Scientist: What stands out on this face of the target, an SHSP domain-containing protein from Deinococcus, is an exposed glutamate with other acidic residues close by. The binder is a nanobody. Here are the two sequences we start from.
Target: MDDLVLKRLGSLMKLREDIEVLSGTGRWTPSSDWLETDSHVILVMDLPGIDPESLEIQEEDTLLTVAGKREDLEIPGTAIHKERPGADFVREFQMPRDTMPGSAQARLRNGVLVISFEKSTKVINAE
Starting binder: EVQLQASGGGLVQAGGSLRLSCAASGSNIRFKYSAWYRQSPGKERELVAKSKDGTEYYADSVKGRFTISNDAAKNTVDLQMNSLKPEDTAVYYCNALFIVTEGGRKDADGVWGQGTQVTVSS

Predicted structure:
């Protein structure tokens, strides 16, 4: 195997490592579900280790933005193998239904965020 | 669970003032973030004012005329609106994020208050 082939293989392995960092350790992308009842749509997000002080929720138009950061752990040591993503996340969602403005309620408990919105499918009751 | 109760909307003449208030109910809570939004007929809802970690942000259209404030002793989120114009006519919504402490564990609640109508006549 000549030197050029070895250098190209090394570059490809480096790119693979960079991709793995970006997908596994570069950005925290919390898992989430949208649920629906007759009267509400509900977002459920798993935010293990989140610092509640860092939580931000912003609703503009039909866009919902949720952001936050995991708490710093005070565990001494140097990483041998790292799979946990970075501490910060930002998730943007397109609202799945028309909702009543000002109807959202959010509750973060035990690392699980639940945000509920009233649907406006009863247009005759909405402005 | 934390709830917000909105008050202070109504009809006012152009150039007048109005104070909107959302009162939070609950114990062992602390404001982390508060905001006021408004929605005019036929338009999308817009952020009017926001307070986060002691920093205030205002939409350009209300800067210098509106003031957002939190009163931890009264558990309220207020919006003082001065020099009102007809284009300020809208339904105003408050929201807040609170840090909730239960059994020594910090958690959070976010609450969006019911809208209150503000109408500014020329």
């Amino acid at each position: 195997m000549d030197d050029l082939v070895l250098k190209r293989l090394g570059s490809l392995m480096k790119l693979r490592e960079d991709i793995e960092v970006l997908s596994g350790t570069g950005r925290w992308t919390p898992s989430s579900d949208w649920l629906e009842t007759d009267s509400h749509v509900i977002l459920v997000m798993d935010l293990p280790g989140i610092d509640p002080e860092s939580l931000e929720i912003q609703e503009e138009d039909t866009l919902l933005t949720v952001a936050g950061k995991r708490e710093d752990l005070e565990i001494p040591g140097t990483a041998i193998h790292k799979e946990r993503p970075g501490a910060d996340f930002v998730r943007e969602f397109q609202m799945p239904r028309d909702t009543m403005p000002g109807s959202a309620q959010a509750r973060l408990r035990n690392g699980v965020l639940v945000i509920s919105f009233e649907k406006s499918t009863k247009v005759i009751n909405a402005e | 669970e934390v709830q917000l109760q909105a008050s202070g909307g109504g009809l006012v003449q152009a150039g007048g003032s109005l104070r909107l208030s959302c009162a939070a109910s609950g114990s062992n809570i602390r404001f982390k973030y508060s905001a006021w939004y408004r929605q005019s007929p036929g338009k999308e809802r817009e952020l009017v004012a926001k307070s986060k970690d002691g920093t205030e942000y205002y939409a350009d259209s209300v800067k210098g005329r509106f003031t957002i404030s939190n009163d931890a002793a009264k558990n309220t989120v207020d919006l003082q609106m001065n020099s009102l114009k007809p284009e300020d006519t809208a339904v105003y919504y408050c929201n807040a994020l609170f840090i909730v402490t239960e059994g020594g564990r910090k958690d959070a609640d976010g609450v969006w208050g019911q809208g209150t109508q503000v109408t500014v006549s020329s």

Colleague: That glutamate is the target's Glu53. In the starting design, the binder's Arg30 in CDR1 and Lys106 in CDR3 both form salt bridges with it. Further along, CDR3 lies beside a target strand, where the backbones of binder residues Ala108 and Gly110 hydrogen-bond with those of the target's Leu108 and Ala106. All the structures and rankings we discuss come from computation, not from experiments.

Scientist: And "the parent" is the best design so far, with each step tried on it. Step one makes three changes: Tyr33Trp in CDR1, and Lys106Arg and Gly110Leu in CDR3. What happens?

Colleague: Together they are predicted to bind better, so all three join the parent. Lys106 paired only with the target's Glu53, whereas Arg106 forms salt bridges with Asp51, Glu53 and Glu71 and rests against Pro52. Leu110 keeps the backbone bond to Ala106 and adds contact with Ile57, Ala104 and Ala106. Tyr33 grazed Ile57; Trp33 has no lasting contact. The extra charge pairing probably helps, but the binder also shifts its position, and this step can't divide the credit.

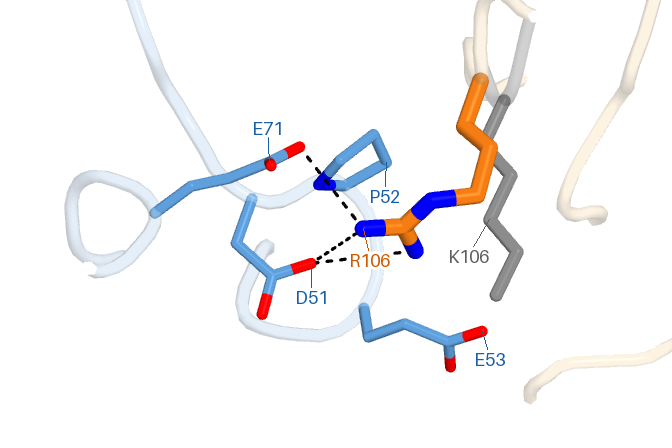
Close-up of Lys106Arg, with the old side chain in gray, the new one in orange and the target's Asp51, Pro52, Glu53 and Glu71 in blue. In every panel, a dashed line is a polar contact in that particular model; some don't hold up in repeat predictions, and the text doesn't count them.

Scientist: Step two is Glu56Thr, at the binder's own Glu56 in CDR2, not the target's. What does it do?

Colleague: It is predicted to be neutral, and the parent stays as it was. Neither side chain has a lasting contact with the target, so swapping a charged residue for a small polar one likely has little to act on.

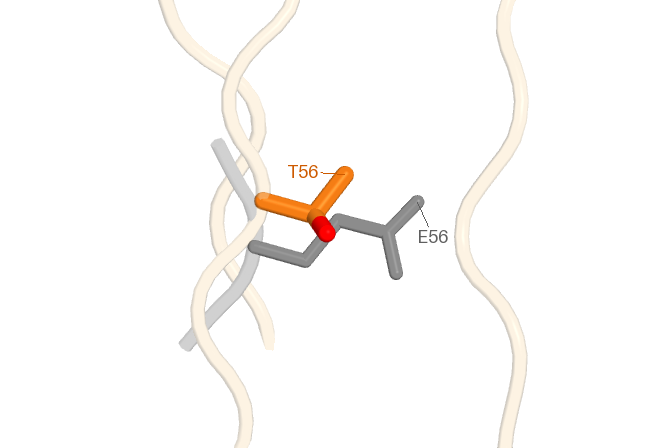
Close-up of Glu56Thr in the binder, with no target residue near enough to be drawn.

Scientist: Step three is Asp109Leu, near the end of CDR3, beside the target strand.

Colleague: This one ranks about level with the parent, which is kept. Asp109 forms a salt bridge with the target's Arg109; Leu109 rests against Arg107 instead. The binder's Asp107 then takes up a salt bridge with Arg109, though it gives up its contacts with Leu108 and the backbone of Asn110. Ala108 also loses its backbone hydrogen bond to Arg109. Perhaps the neighboring aspartate makes up for the missing charge.

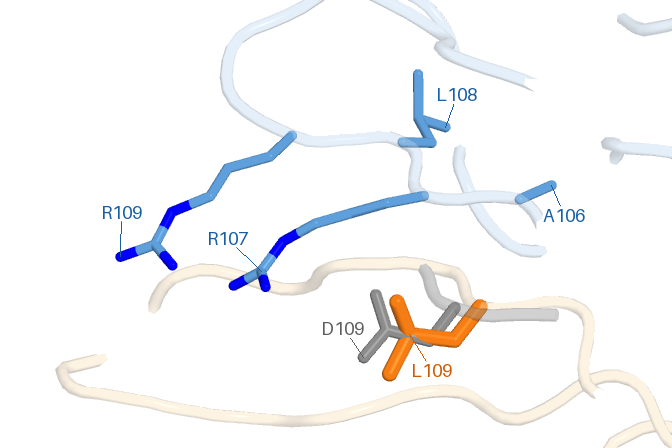
Close-up of Asp109Leu beside the target's Ala106, Arg107, Leu108 and Arg109.

Scientist: Step four is Leu110Gly, which takes that position back to its starting residue. How does it rank?

Colleague: About the same as the parent, which again stays. Glycine gives up the side-chain contacts with the target's Ile57, Ala104 and Ala106 but keeps the backbone bond to Ala106. Elsewhere, Lys32 loses its hydrogen bond to the backbone of Glu53, while Lys50 gains a salt bridge with the target's Glu56. The backbone bond may matter more here than the leucine side chain, which also suggests that Leu110 added little in step one.

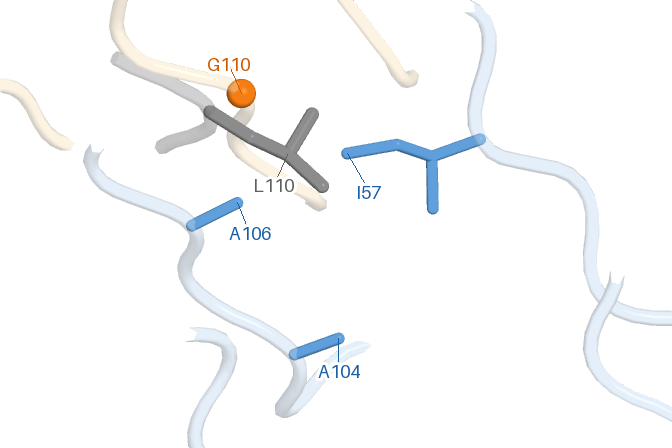
Close-up of Leu110Gly near the target's Ile57, Ala104 and Ala106.

Scientist: Step five, at the same position, is Leu110Ile. The two side chains are equally greasy and equal in size.

Colleague: Even so, it is predicted to bind worse, and Leu110 is kept. Ile110 holds the backbone bond and still touches Ala106, but it swaps Ile57 and Ala104 for Gln105. Arg45 also loses its hydrogen bond to the backbone of Gly102. Those losses can't be the whole story, because glycine shares them without a predicted penalty. The contacts leave this one unexplained.

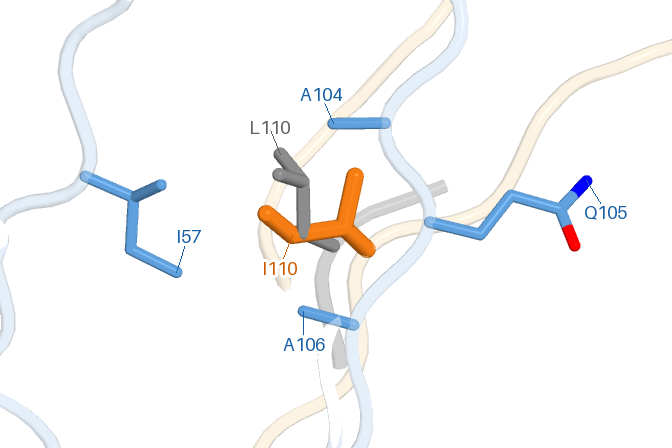
Close-up of Leu110Ile near the target's Ile57, Ala104, Gln105 and Ala106.

Scientist: Step six is Trp33Tyr, which restores the starting residue in CDR1.

Colleague: The change is predicted to be neutral, so Trp33 remains in the parent. Neither aromatic ring has a lasting contact with the target. Nearby, Lys32 gains a salt bridge with the target's Glu56, while the binder's Asp53 comes close to that same glutamate, like charge facing like. Asp107 loses its bond to the backbone of Asn110. These small shifts may simply cancel out.

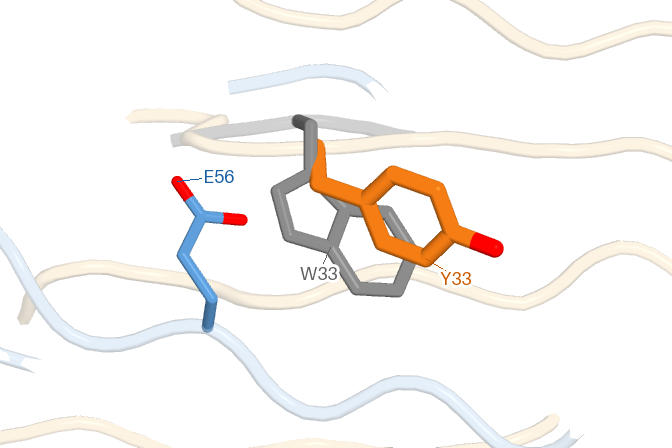
Close-up of Trp33Tyr, with the target's Glu56 drawn.

Scientist: Step seven is Leu97Phe, at the start of CDR3, facing the target's Leu55.

Colleague: It is predicted to boost binding, and Phe97 joins the parent. Leu97 touched Leu55 only lightly; Phe97 rests firmly against it. Lys32 also gains a salt bridge with Glu56, and Trp112 reaches Gln105. Against that, Arg45, Asp107 and Trp112 each lose a hydrogen bond to the target's backbone. As the only change made, phenylalanine gets the credit, and its larger greasy surface is the likely reason.

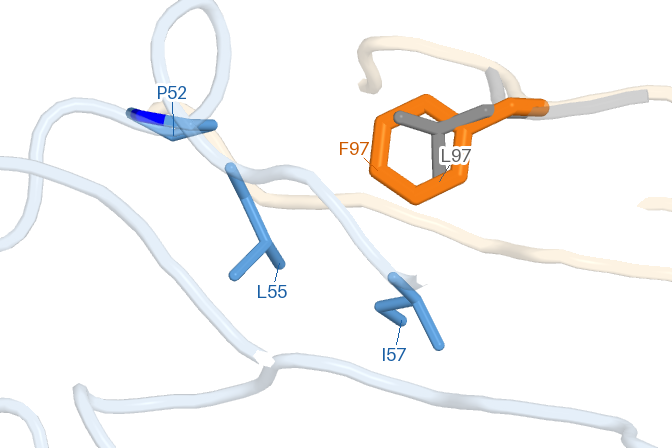
Close-up of Leu97Phe near the target's Pro52, Leu55 and Ile57.

Scientist: Step eight combines three CDR3 changes: Phe97Leu, Asp107His and Leu110Gly.

Colleague: The trio ranks lower than the parent, and none of it is kept. Leu97 still reaches Leu55. His107 stays against the target's Arg109 but lets go of Leu108, and Gly110 keeps only its backbone bond to Ala106. Trp112 loses its hydrogen bond to the backbone of Ala104. Undoing the phenylalanine is a likely part of the cause, given step seven, but the three can't be separated here.

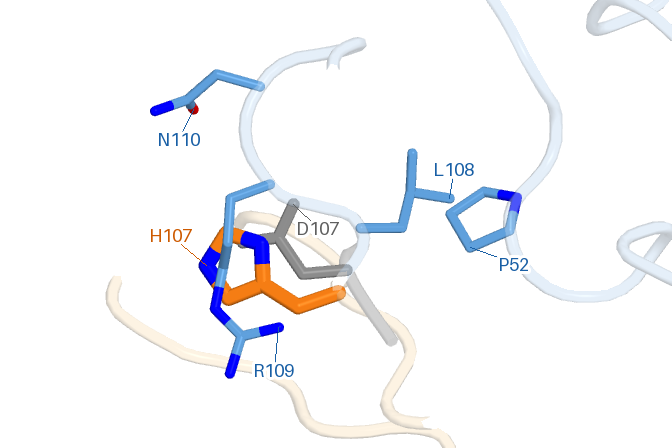
Close-up of Asp107His near the target's Pro52, Leu108, Arg109 and Asn110.

Scientist: Step nine is Leu110Ile again, now with Phe97 in the parent.

Colleague: It is predicted to diminish binding, so leucine stays. Ile110 keeps the backbone bond and its contact with Ala106 but no longer reaches Ala104, while Trp112 gains a hydrogen bond to the backbone of Gly102. That is a modest trade, and it doesn't account for the drop. Still, the result agrees with step five on a different parent.

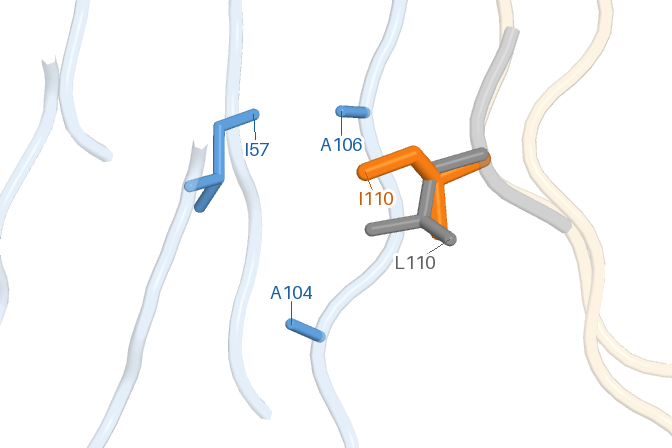
Close-up of Leu110Ile near the target's Ile57, Ala104 and Ala106.

Scientist: Step ten is Asp107Gly, in the stretch of CDR3 facing the target's Leu108 and Arg109.

Colleague: This change is predicted to be beneficial, and Gly107 joins the parent. Asp107 rested against Leu108 and Arg109; Gly107 only grazes them and Pro52. Meanwhile the binder's Glu102 forms a salt bridge with Arg109, and Arg45 regains its bond to the backbone of Gly102. Perhaps a residue with no side chain simply fits better in this spot, though the contacts don't prove it.

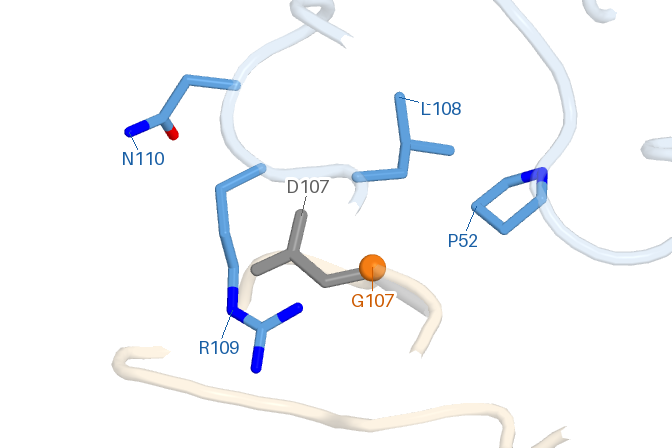
Close-up of Asp107Gly near the target's Pro52, Leu108, Arg109 and Asn110.

Scientist: Step eleven makes three changes: Lys32Ile in CDR1, and Phe97Trp and Gly107Met in CDR3.

Colleague: Together they are predicted to bind far worse, and the parent is unchanged. Lys32 hydrogen-bonds to the backbone of Glu53; Ile32 can only rest against that residue. Trp97 still covers Leu55, and Met107 leans on Arg109, but Glu102 loses its salt bridge there. Putting a greasy side chain next to an acidic residue probably hurts, yet no single change can be blamed.

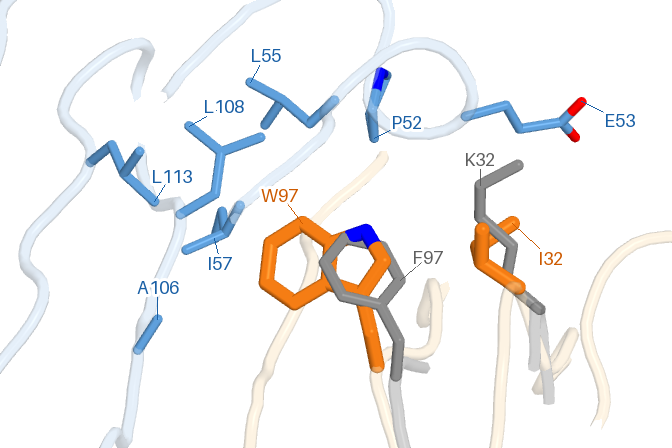
Close-up of Lys32Ile and Phe97Trp, with the target's Pro52, Glu53, Leu55 and Leu108 among the residues drawn.

Scientist: Step twelve changes position 32 alone: Lys32His.

Colleague: It is predicted to make next to no difference, so lysine stays. His32 keeps the hydrogen bond to the backbone of Glu53 and rests against that residue too, while Arg106 gains a salt bridge with it. A polar side chain that can still make that bond may be enough here.

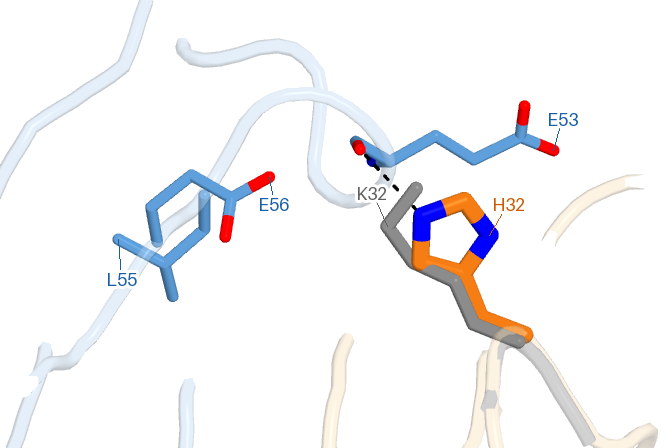
Close-up of Lys32His near the target's Glu53, Leu55 and Glu56.

Scientist: Step thirteen returns to the binder's Glu56Thr, on the current parent.

Colleague: It is neutral by prediction, as in step two, and is not carried forward. Neither residue has a lasting contact with the target, which probably explains it.

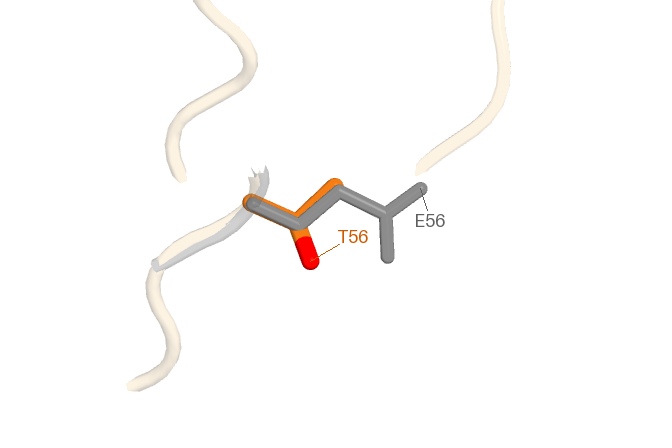
Close-up of Glu56Thr in the binder on the newer parent, with no target residue near enough to be drawn.

Scientist: Step fourteen is next door in CDR2: Thr55Lys.

Colleague: Binding is predicted to hold level, and Thr55 stays. Even the longer, positively charged lysine finds no lasting partner, so this position probably lies too far from the target to matter.

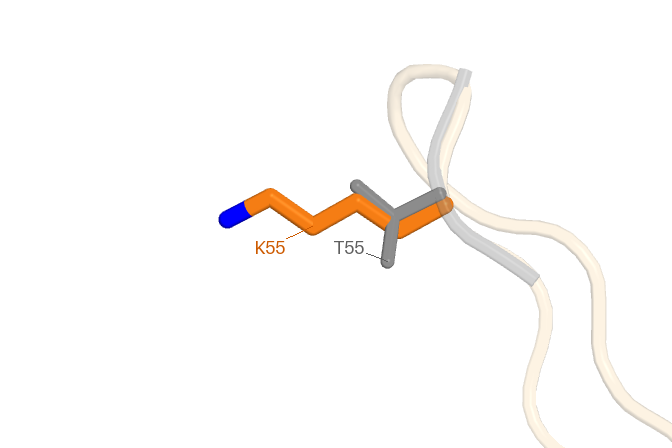
Close-up of Thr55Lys, with no target residue near enough to be drawn.

Scientist: Step fifteen is Glu102Trp, in CDR3, where the glutamate pairs with the target's Arg109.

Colleague: It ranks about even with the parent, and Glu102 is kept. Trp102 loses the salt bridge but still rests against Arg109, and Trp112 gains a bond to the backbone of Gly102. The broad aromatic ring may make up for the lost charge.

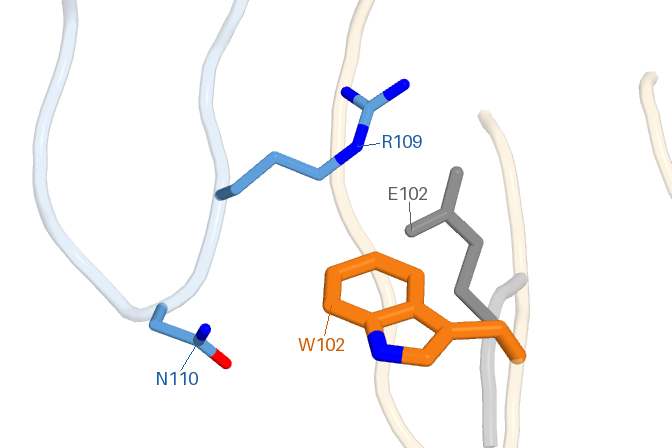
Close-up of Glu102Trp near the target's Arg109 and Asn110.

Scientist: Which design comes out on top, then?

Colleague: The parent from step ten, predicted to bind far better than the start. It carries Tyr33Trp, Leu97Phe, Lys106Arg, Asp107Gly and Gly110Leu.
Final binder: EVQLQASGGGLVQAGGSLRLSCAASGSNIRFKWSAWYRQSPGKERELVAKSKDGTEYYADSVKGRFTISNDAAKNTVDLQMNSLKPEDTAVYYCNAFFIVTEGGRRGADLVWGQGTQVTVSS

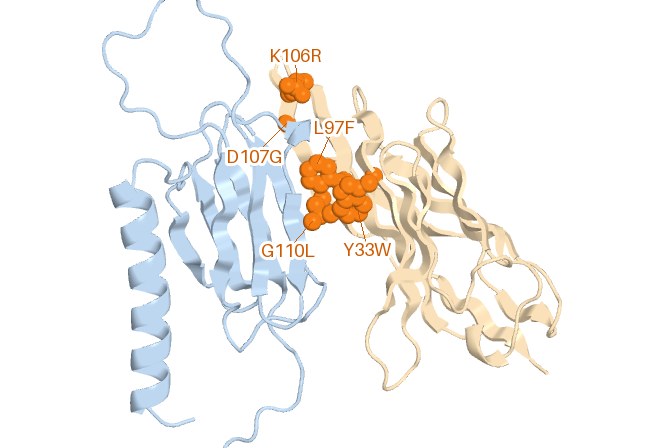
The whole final complex, with the target in pale blue, the binder in pale orange and the side chains that differ from the start as orange spheres.

Scientist: So what does this target want from a binder?

Colleague: The predictions favor positive charge facing the acidic patch: Arg30 toward Glu53, and Arg106 toward Asp51 and Glu71, though the arginine at 106 was never tested apart from its companions. Position 32 appears to need a polar side chain that can bond to Glu53's backbone; lysine and histidine rank alike, and isoleucine appears only in a trio that fared far worse. At 97, phenylalanine against Leu55 is the clearest single gain in contact.

Scientist: And along the strand?

Colleague: Keep the backbone bonds from Ala108 and position 110. At 110, leucine and glycine rank alike, but isoleucine is best avoided, having ranked lower twice. Glycine suits 107 better than aspartate; histidine and methionine there appear only in losing groups, so their own effect is unknown. Facing the target's arginines, 102 accepts glutamate or tryptophan, and 109 accepted leucine for aspartate on an early parent. Positions 33, 55 and 56 make no lasting contact and look free to vary, at least for the residues tried.